Tuning a nanobody against a STAS domain protein

The surface this nanobody covers is a patchwork of helix, loop and a short piece of strand, with hydrophobic side chains scattered among charged ones. It belongs to a STAS domain-containing protein from Planctomycetia. Every structure and every effect on binding described here is computed, and none has been measured.

The target: MSRIVVYLEQQAQRADVVFRLHKVTQKSLEELRTSLATNAPVIELDLFNSDYDFNAGLLRKVMATLGELSIDSRIYELPEGETIDTCTFLDKCQISTEVLANILNEADAEFDRQQGE

The starting nanobody: QVQLVESGGGSVQAGGSLRLSCAASGSTSSIDAMAWFRQAPGKGREGVAVIFSNGLTLDAVKGRFTISQDNAKNTLYLQMNSLKPEDTAMYYCAASRTRRGLAFAYRPRFYDYWGQGTQVTVSS

Co-folded model of the target and the binder:
Amino acid sequence: MSRIVVYLEQQAQRADVVFRLHKVTQKSLEELRTSLATNAPVIELDLFNSDYDFNAGLLRKVMATLGELSIDSRIYELPEGETIDTCTFLDKCQISTEVLANILNEADAEFDRQQGE
Amino acid sequence: QVQLVESGGGSVQAGGSLRLSCAASGSTSSIDAMAWFRQAPGKGREGVAVIFSNGLTLDAVKGRFTISQDNAKNTLYLQMNSLKPEDTAMYYCAASRTRRGLAFAYRPRFYDYWGQGTQVTVSS
């Protein structure tokens, strides 16, 4: 299962960014401010579980919001069994927003194929 | 167009080692990922190892098989150690031009180019 982790670049420590992310993630303003101040991830989730529709929707909303605000992000896709703390090759797991969109689109298509049975 | 040619297969006793090679030619600069798959009689095709253009590797046969690549020669390798009879299969080299991330790396349908395969037979 793919684990997705999203960090924002330091220039994202702005009140408008915090407010917009509060609206789309439902995380508190305090939690978001702390995450940005300490360079903690704003999203960390296992993509493929029983909550896939929620996970995919959240990722799409956050990425769209960051695009509208021109905020750079740092996105990791971790192999099954790895976390940020355990992965020794993290720099090679970084993906672009385009690759994340491709992952979500392929996952939607694969989920639909399996459901069409 | 990309052509892939595997070599290095053969028969070996359990516990032995083999090194598979896959020579890539043609429009190789656009390849995002290369992989080894295998298919045993009566079974589906399964992913063995993947290497991405940035050097990231995935290994499904943990601790025994190592995928590597020689960029200067456009050659993919699979070092297979501590071979077991259940490793007996046809081994295929595959390549993909599409950036799909890790989620689908072991799905055969996401690879655009395939070799003819090389047989590995491990006897007891």

Residues are numbered sequentially along each chain, with no antibody numbering scheme. In the starting model, the binder's CDR2 loop rests on the target's Pro79, Phe89 and Lys92. CDR3 reaches across the target's Phe48, Glu77 and Pro79 to a helical face carrying Val99, Glu106, Ala107 and Glu110. All substitutions are in the binder, and each mutant is compared with the template, meaning the best design so far.

1. Is the Leu102Lys mutant predicted to be a stronger binder? No, it is a far weaker one. In the template, this CDR3 leucine lies against the target's Glu77 and Pro79, and its backbone hydrogen bonds to Glu77. Lysine might look like a natural partner for that glutamate, but the mutant cannot be placed reliably on the target, so there are no new contacts to read. The likely lesson is that this spot suits a hydrophobic side chain better than a charge that needs water around it. Leu102 stays.

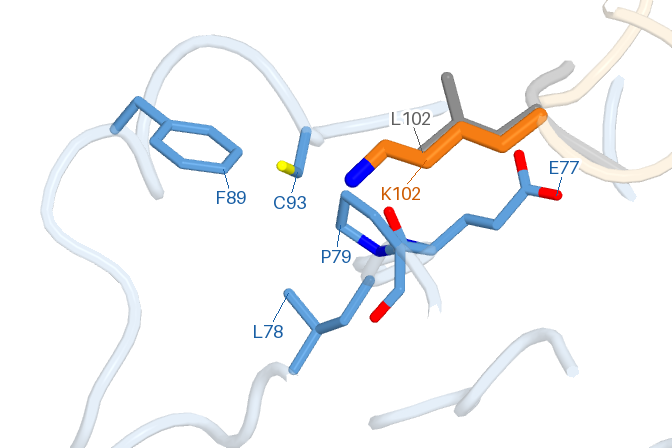
Leu102Lys laid onto the template's pose near the target's Glu77, Leu78 and Pro79, with the old side chain gray, the new one orange and target residues blue, as in all the close-ups. In every panel, a dashed line is a polar contact in that particular model; only those that persist from model to model count as bonds in the text.

2. Does the model give a gain, a loss or no change from Asn54Trp? A loss. Asn54, in CDR2, hydrogen bonds to the backbone of the target's Lys92. Tryptophan leans against the same lysine without making that bond, and the binder's Arg99 also comes away from the target's Val99. A small, well-placed polar group seems to be worth more here than a broad ring, and the template keeps its asparagine.

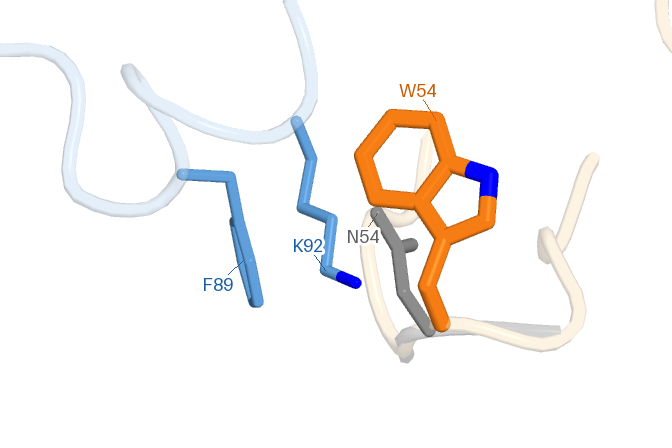
Asn54Trp beside the target's Phe89 and Lys92, with the old binder laid onto the new pose.

3. Does predicted binding rise after Arg100Leu? Yes, it rises. The CDR3 arginine only grazes the target's Ile103 and Glu106, and leucine just brushes Glu106. The binder's Arg109 even loses its salt bridge to Glu106, so the contacts do not explain the improvement. Perhaps a long, charged side chain with no firm partner is a burden at this position. This mutant becomes the template.

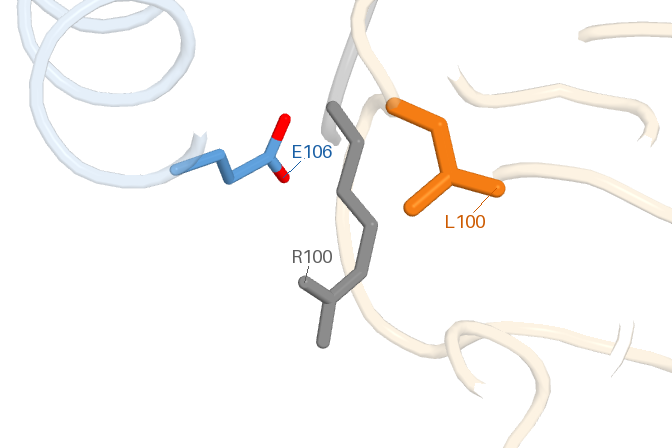
Arg100Leu next to the target's Glu106.

4. Is Gly101Leu expected to make a stronger binder? No, a much weaker one. Gly101 sits in CDR3, in glancing contact with the target's Glu77, Ile103 and Glu106. With leucine there, the model finds no convincing way to seat the nanobody. A large, branched side chain probably needs more room than the gap between loop and target offers. The substitution is dropped.

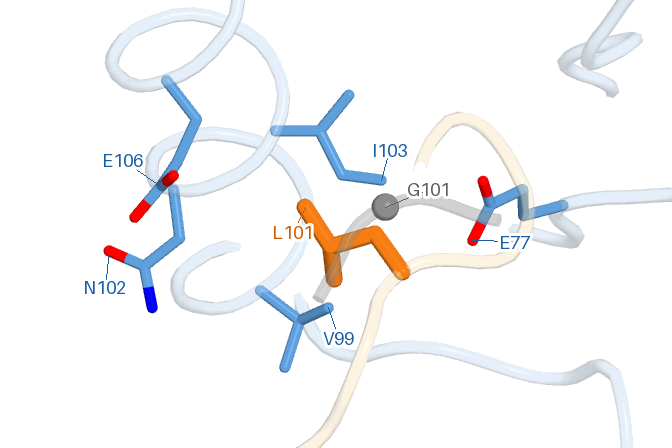
Gly101Leu among the target's Glu77, Val99, Asn102, Ile103 and Glu106.

5. Gain, loss or no change in computed binding from Ala103Glu? Gain. The CDR3 alanine touches the target's Phe48. Glutamate keeps that contact and adds two hydrogen bonds at the target's N-terminus, one from its own backbone to Ser2 and one from its side chain to the backbone of Ser2. It appears well suited to both jobs, with a carbon stem to lie on the aromatic ring and a carboxylate to accept a hydrogen bond beyond it. Glu103 joins the template.

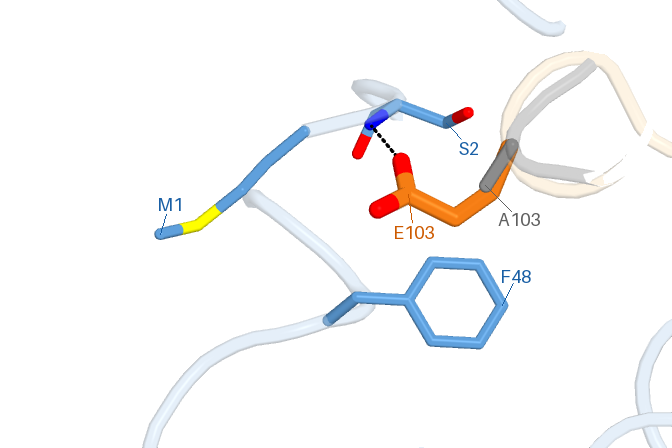
Ala103Glu with the target's Met1, Ser2 and Phe48.

6. Does binding rise in the model after Asp32Glu + Phe104Tyr? Yes, it does. Position 32, in CDR1, has no lasting contact with the target as either residue. In CDR3, Phe104 by now rests on the target's Phe48, Glu106 and Ala107, and tyrosine holds all three while extending to Glu110. The binder's Glu103 also settles against the target's Met1. A ring with a polar tip is a sensible match for a hydrophobic patch edged with glutamates, but the two substitutions arrive together and neither can claim the credit alone. Both are carried forward.

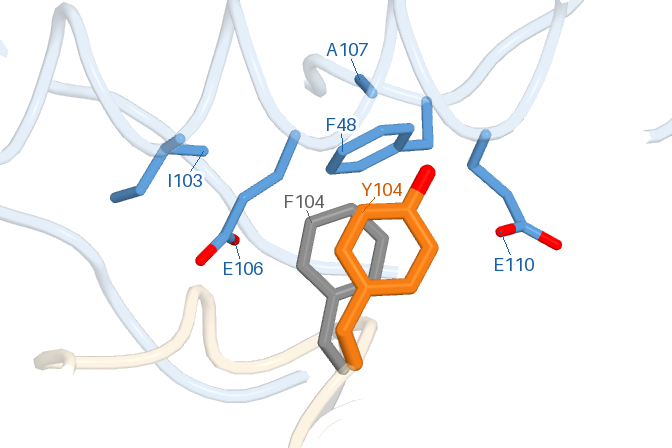
Phe104Tyr with the target's Phe48, Ile103, Glu106, Ala107 and Glu110.

7. Is the Leu102Val mutant a stronger binder by prediction? No, it is weaker. Valine preserves the backbone hydrogen bond and the packing with the target's Glu77, and it picks up a contact with Ser2, but it no longer reaches Pro79. Taken with the lysine mutant, this suggests that the position needs both hydrophobic character and the length of leucine. The template is unchanged.

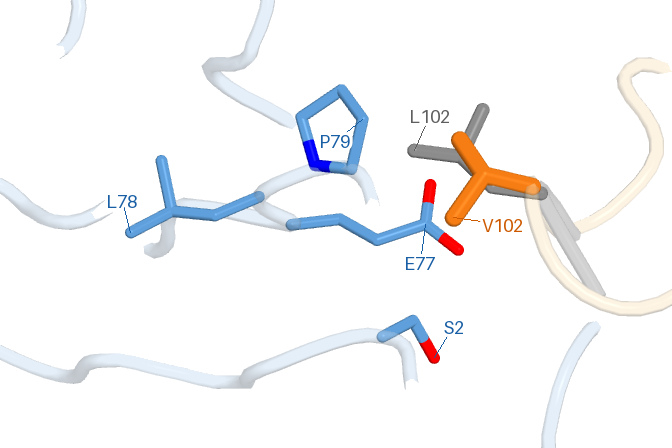
Leu102Val with the target's Ser2, Glu77, Leu78 and Pro79.

8. Is a gain, a loss or no change predicted from Ser96Leu + Leu100Arg? A large loss. Position 96, at the base of CDR3, stays clear of the target before and after. The restored Arg100 packs and forms a salt bridge with the target's Glu106, and the binder's Arg109 and Phe110 engage that glutamate too, while Arg99 gains a backbone hydrogen bond to the target's Asn102. Elsewhere, the binder's Leu58 leaves Pro79, Tyr104 leaves Phe48, and Arg99 loses a salt bridge it had been making with Glu77. The new polar contacts seem a poor trade for those. The result agrees with mutant 3, although Leu96 could also be disturbing the loop. Neither substitution is kept.

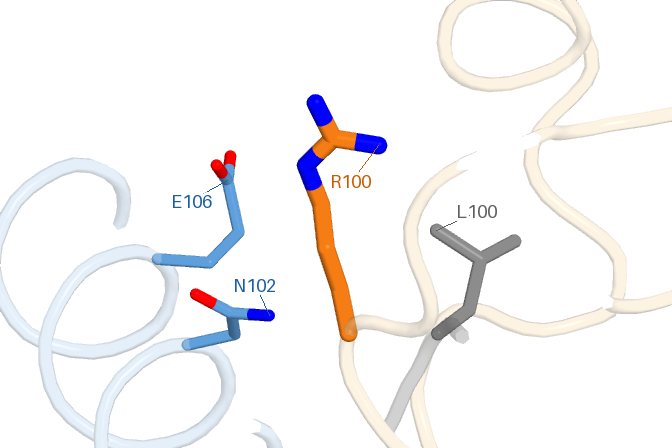
Leu100Arg beside the target's Asn102 and Glu106.

9. Does computed binding rise after Gly55Tyr? No, it stays about level. This CDR2 position only skims the target's Lys92, whether it holds glycine or tyrosine. Over in CDR3, Glu103 makes a backbone hydrogen bond to the target's Ser2 and gives up its packing against Met1. There is evidently room for a ring at position 55, but little for it to hold. The template retains Gly55.

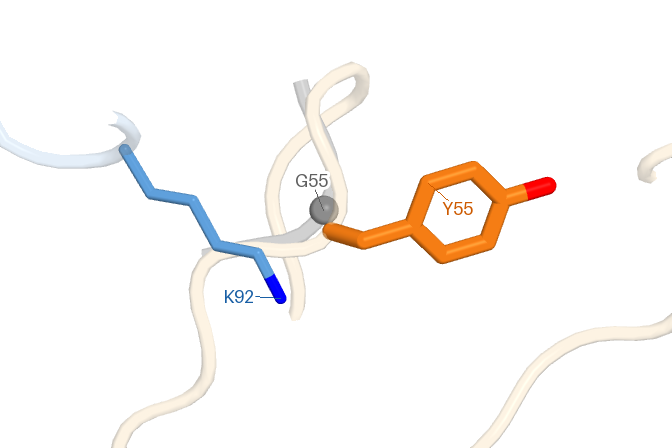
Gly55Tyr near the target's Lys92.

10. Is Leu58Arg + Tyr104Ile modelled as a stronger binder? No, as a weaker one. In CDR2, arginine lies on the target's Pro79 as leucine does. Isoleucine at 104 still touches the target's Glu106 and Glu110 but loses Phe48 and Ala107, the hydrophobic part of the tyrosine's footprint. The binder's Phe110 gains contact with Glu106, and Arg109 loses a salt bridge to Glu110. Removing the ring is a plausible cause, though the new charge at 58 may share the blame. Both substitutions are discarded.

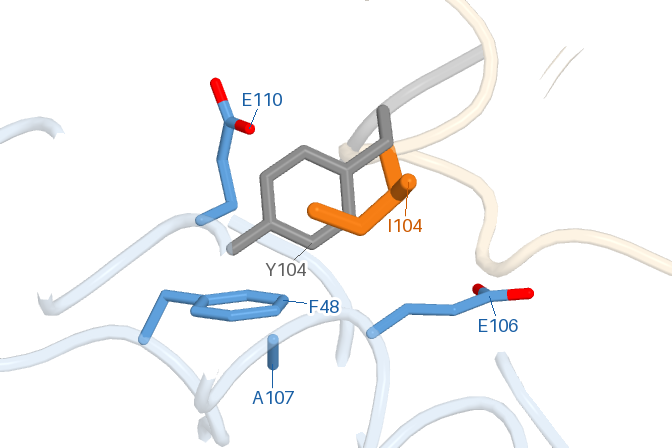
Tyr104Ile with the target's Phe48, Glu106, Ala107 and Glu110.

11. Gain, loss or no change in predicted binding from Leu56Ile? Loss, and a large one. Leu56, in CDR2, nestles against the target's Phe89 and Lys92. Isoleucine keeps Lys92 but exchanges Phe89 for Cys93. Further off, the binder's Leu58 slips from Pro79, Tyr104 parts from Glu106, and Arg107 comes close to the like charge of the target's Arg113. The two side chains are isomers, so shape is the probable issue: branching nearer the backbone seems to shift how the whole nanobody sits. Leu56 remains.

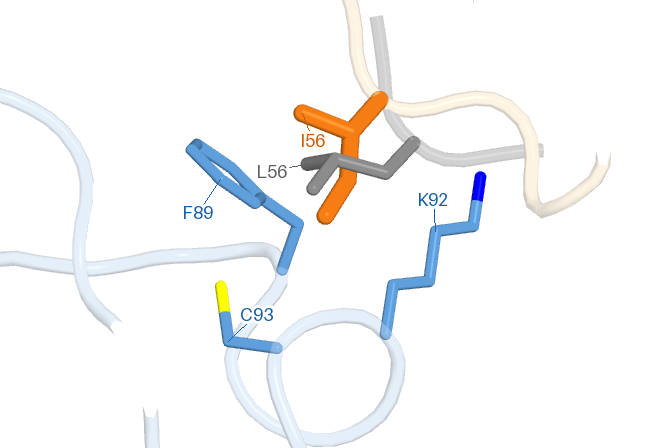
Leu56Ile with the target's Phe89, Lys92 and Cys93.

12. Is binding expected to rise after Leu100Met + Gly101Asp? No, it falls sharply. Both CDR3 positions touch the target only lightly in the template, and the mutant yields no dependable model of the complex. Aspartate would put a negative charge in a tight spot near the target's Glu77 and Glu106, which makes it the natural suspect, but the effect of methionine cannot be separated out. The template stands.

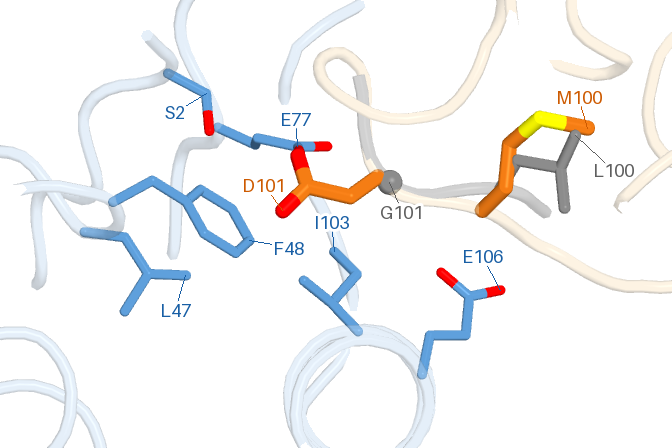
Leu100Met + Gly101Asp laid onto the template's pose, with the target's Ser2, Leu47, Phe48, Glu77, Ile103 and Glu106.

13. Is the Leu58Lys mutant computed to bind more strongly? No, more weakly. Leucine covers the target's Pro79, whereas lysine makes no stable contact with the target. The binder's Phe110 picks up Glu106, apparently without making up the difference. A proline ring offers a nonpolar face and nothing for a positive charge to pair with, which may also have counted against arginine in mutant 10. Leu58 is kept.

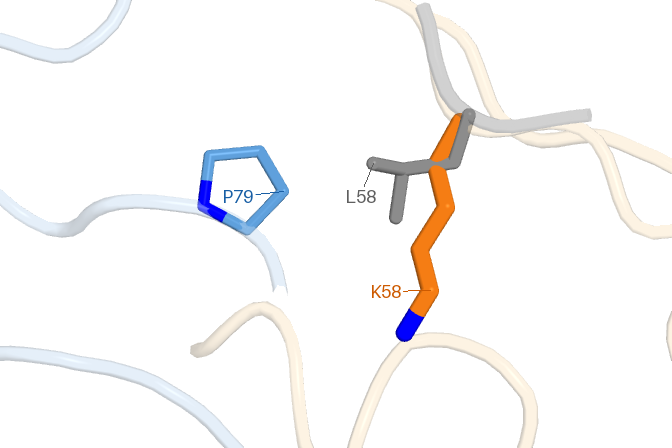
Leu58Lys beside the target's Pro79.

14. Does the prediction show a gain, a loss or no change from Gly101Ala? A gain. Where glycine merely grazes the target, the alanine methyl fits against Phe48 and Ile103. Next door, the binder's Leu102 adds contact with the target's Leu78, and the backbones of Leu102 and Glu103 both gain hydrogen bonds to Ser2. In exchange, the Glu103 side chain lets go of the Ser2 backbone, and the binder's Arg107 loses its salt bridge to Glu110. Set beside the leucine and aspartate mutants, this points to a small hydrophobic hollow with room for about one methyl group. Ala101 enters the template.

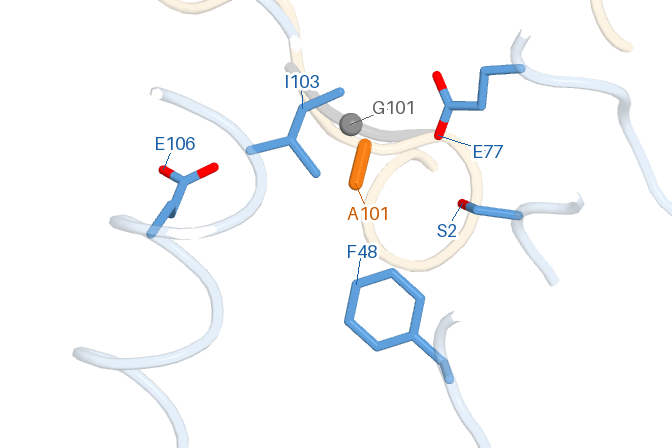
Gly101Ala among the target's Ser2, Phe48, Glu77, Ile103 and Glu106.

15. Does modelled binding rise after Gly55Pro? No, it falls. Proline, like glycine, has only a passing contact with the target's Lys92, so the contacts offer no explanation. Since tyrosine is tolerated here, size is an unlikely cause. Proline's rigid backbone may instead strain the part of CDR2 that presents Asn54 and Leu56. Gly55 stays.

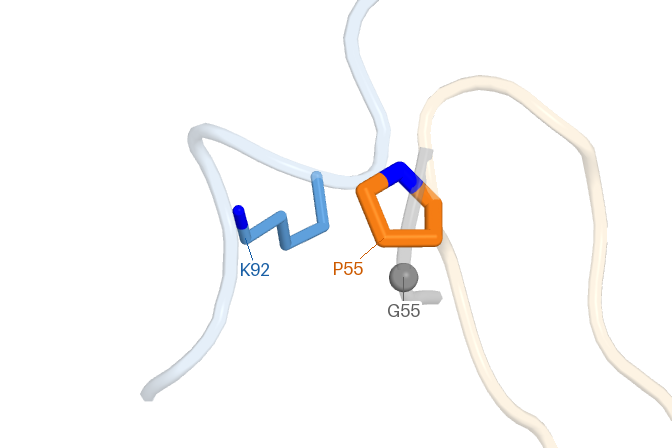
Gly55Pro near the target's Lys92.

The best design overall is mutant 14, which carries Asp32Glu + Arg100Leu + Gly101Ala + Ala103Glu + Phe104Tyr. It is predicted to bind far better than the starting nanobody, and its interface is modelled with confidence.

Its sequence: QVQLVESGGGSVQAGGSLRLSCAASGSTSSIEAMAWFRQAPGKGREGVAVIFSNGLTLDAVKGRFTISQDNAKNTLYLQMNSLKPEDTAMYYCAASRTRLALEYAYRPRFYDYWGQGTQVTVSS

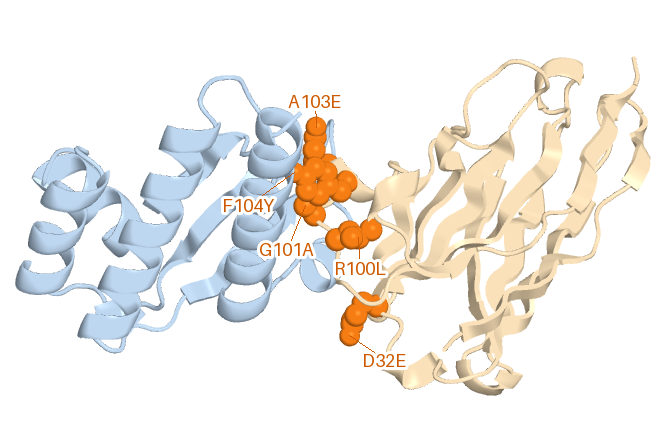
The whole final complex, with the target pale blue, the binder pale orange and the side chains that differ from the start shown as orange spheres.

So what does this target want from a binder? The predictions favor a closely fitted run of CDR3 residues. Position 101 does best with alanine against the target's Phe48 and Ile103, and position 102 with leucine spanning Glu77, Leu78 and Pro79. Glutamate at 103 lies on Phe48 and hydrogen bonds to the target's N-terminus, while an aromatic ring at 104, tyrosine in the best design, bridges Phe48 and the helix at Glu106, Ala107 and Glu110. Around this core, the binder's Arg99 and Arg109 form salt bridges with Glu77 and Glu110, and Phe110 rests on the same helix. In CDR2, the predictions favor asparagine at 54 for the backbone of the target's Lys92, leucine at 56 for Phe89 and leucine at 58 for Pro79.

They argue against a large side chain at binder position 101, and probably an acidic one too, and against lysine at 58 or 102, tryptophan at 54 and proline at 55. Even swapping leucine for isoleucine at 56 or valine at 102 carries a predicted cost. Arginine at 100 fares worse than leucine despite the glutamate nearby: on this acid-rich surface, the models appear to reward hydrophobic fit and hydrogen bonds to the backbone more than extra salt bridges.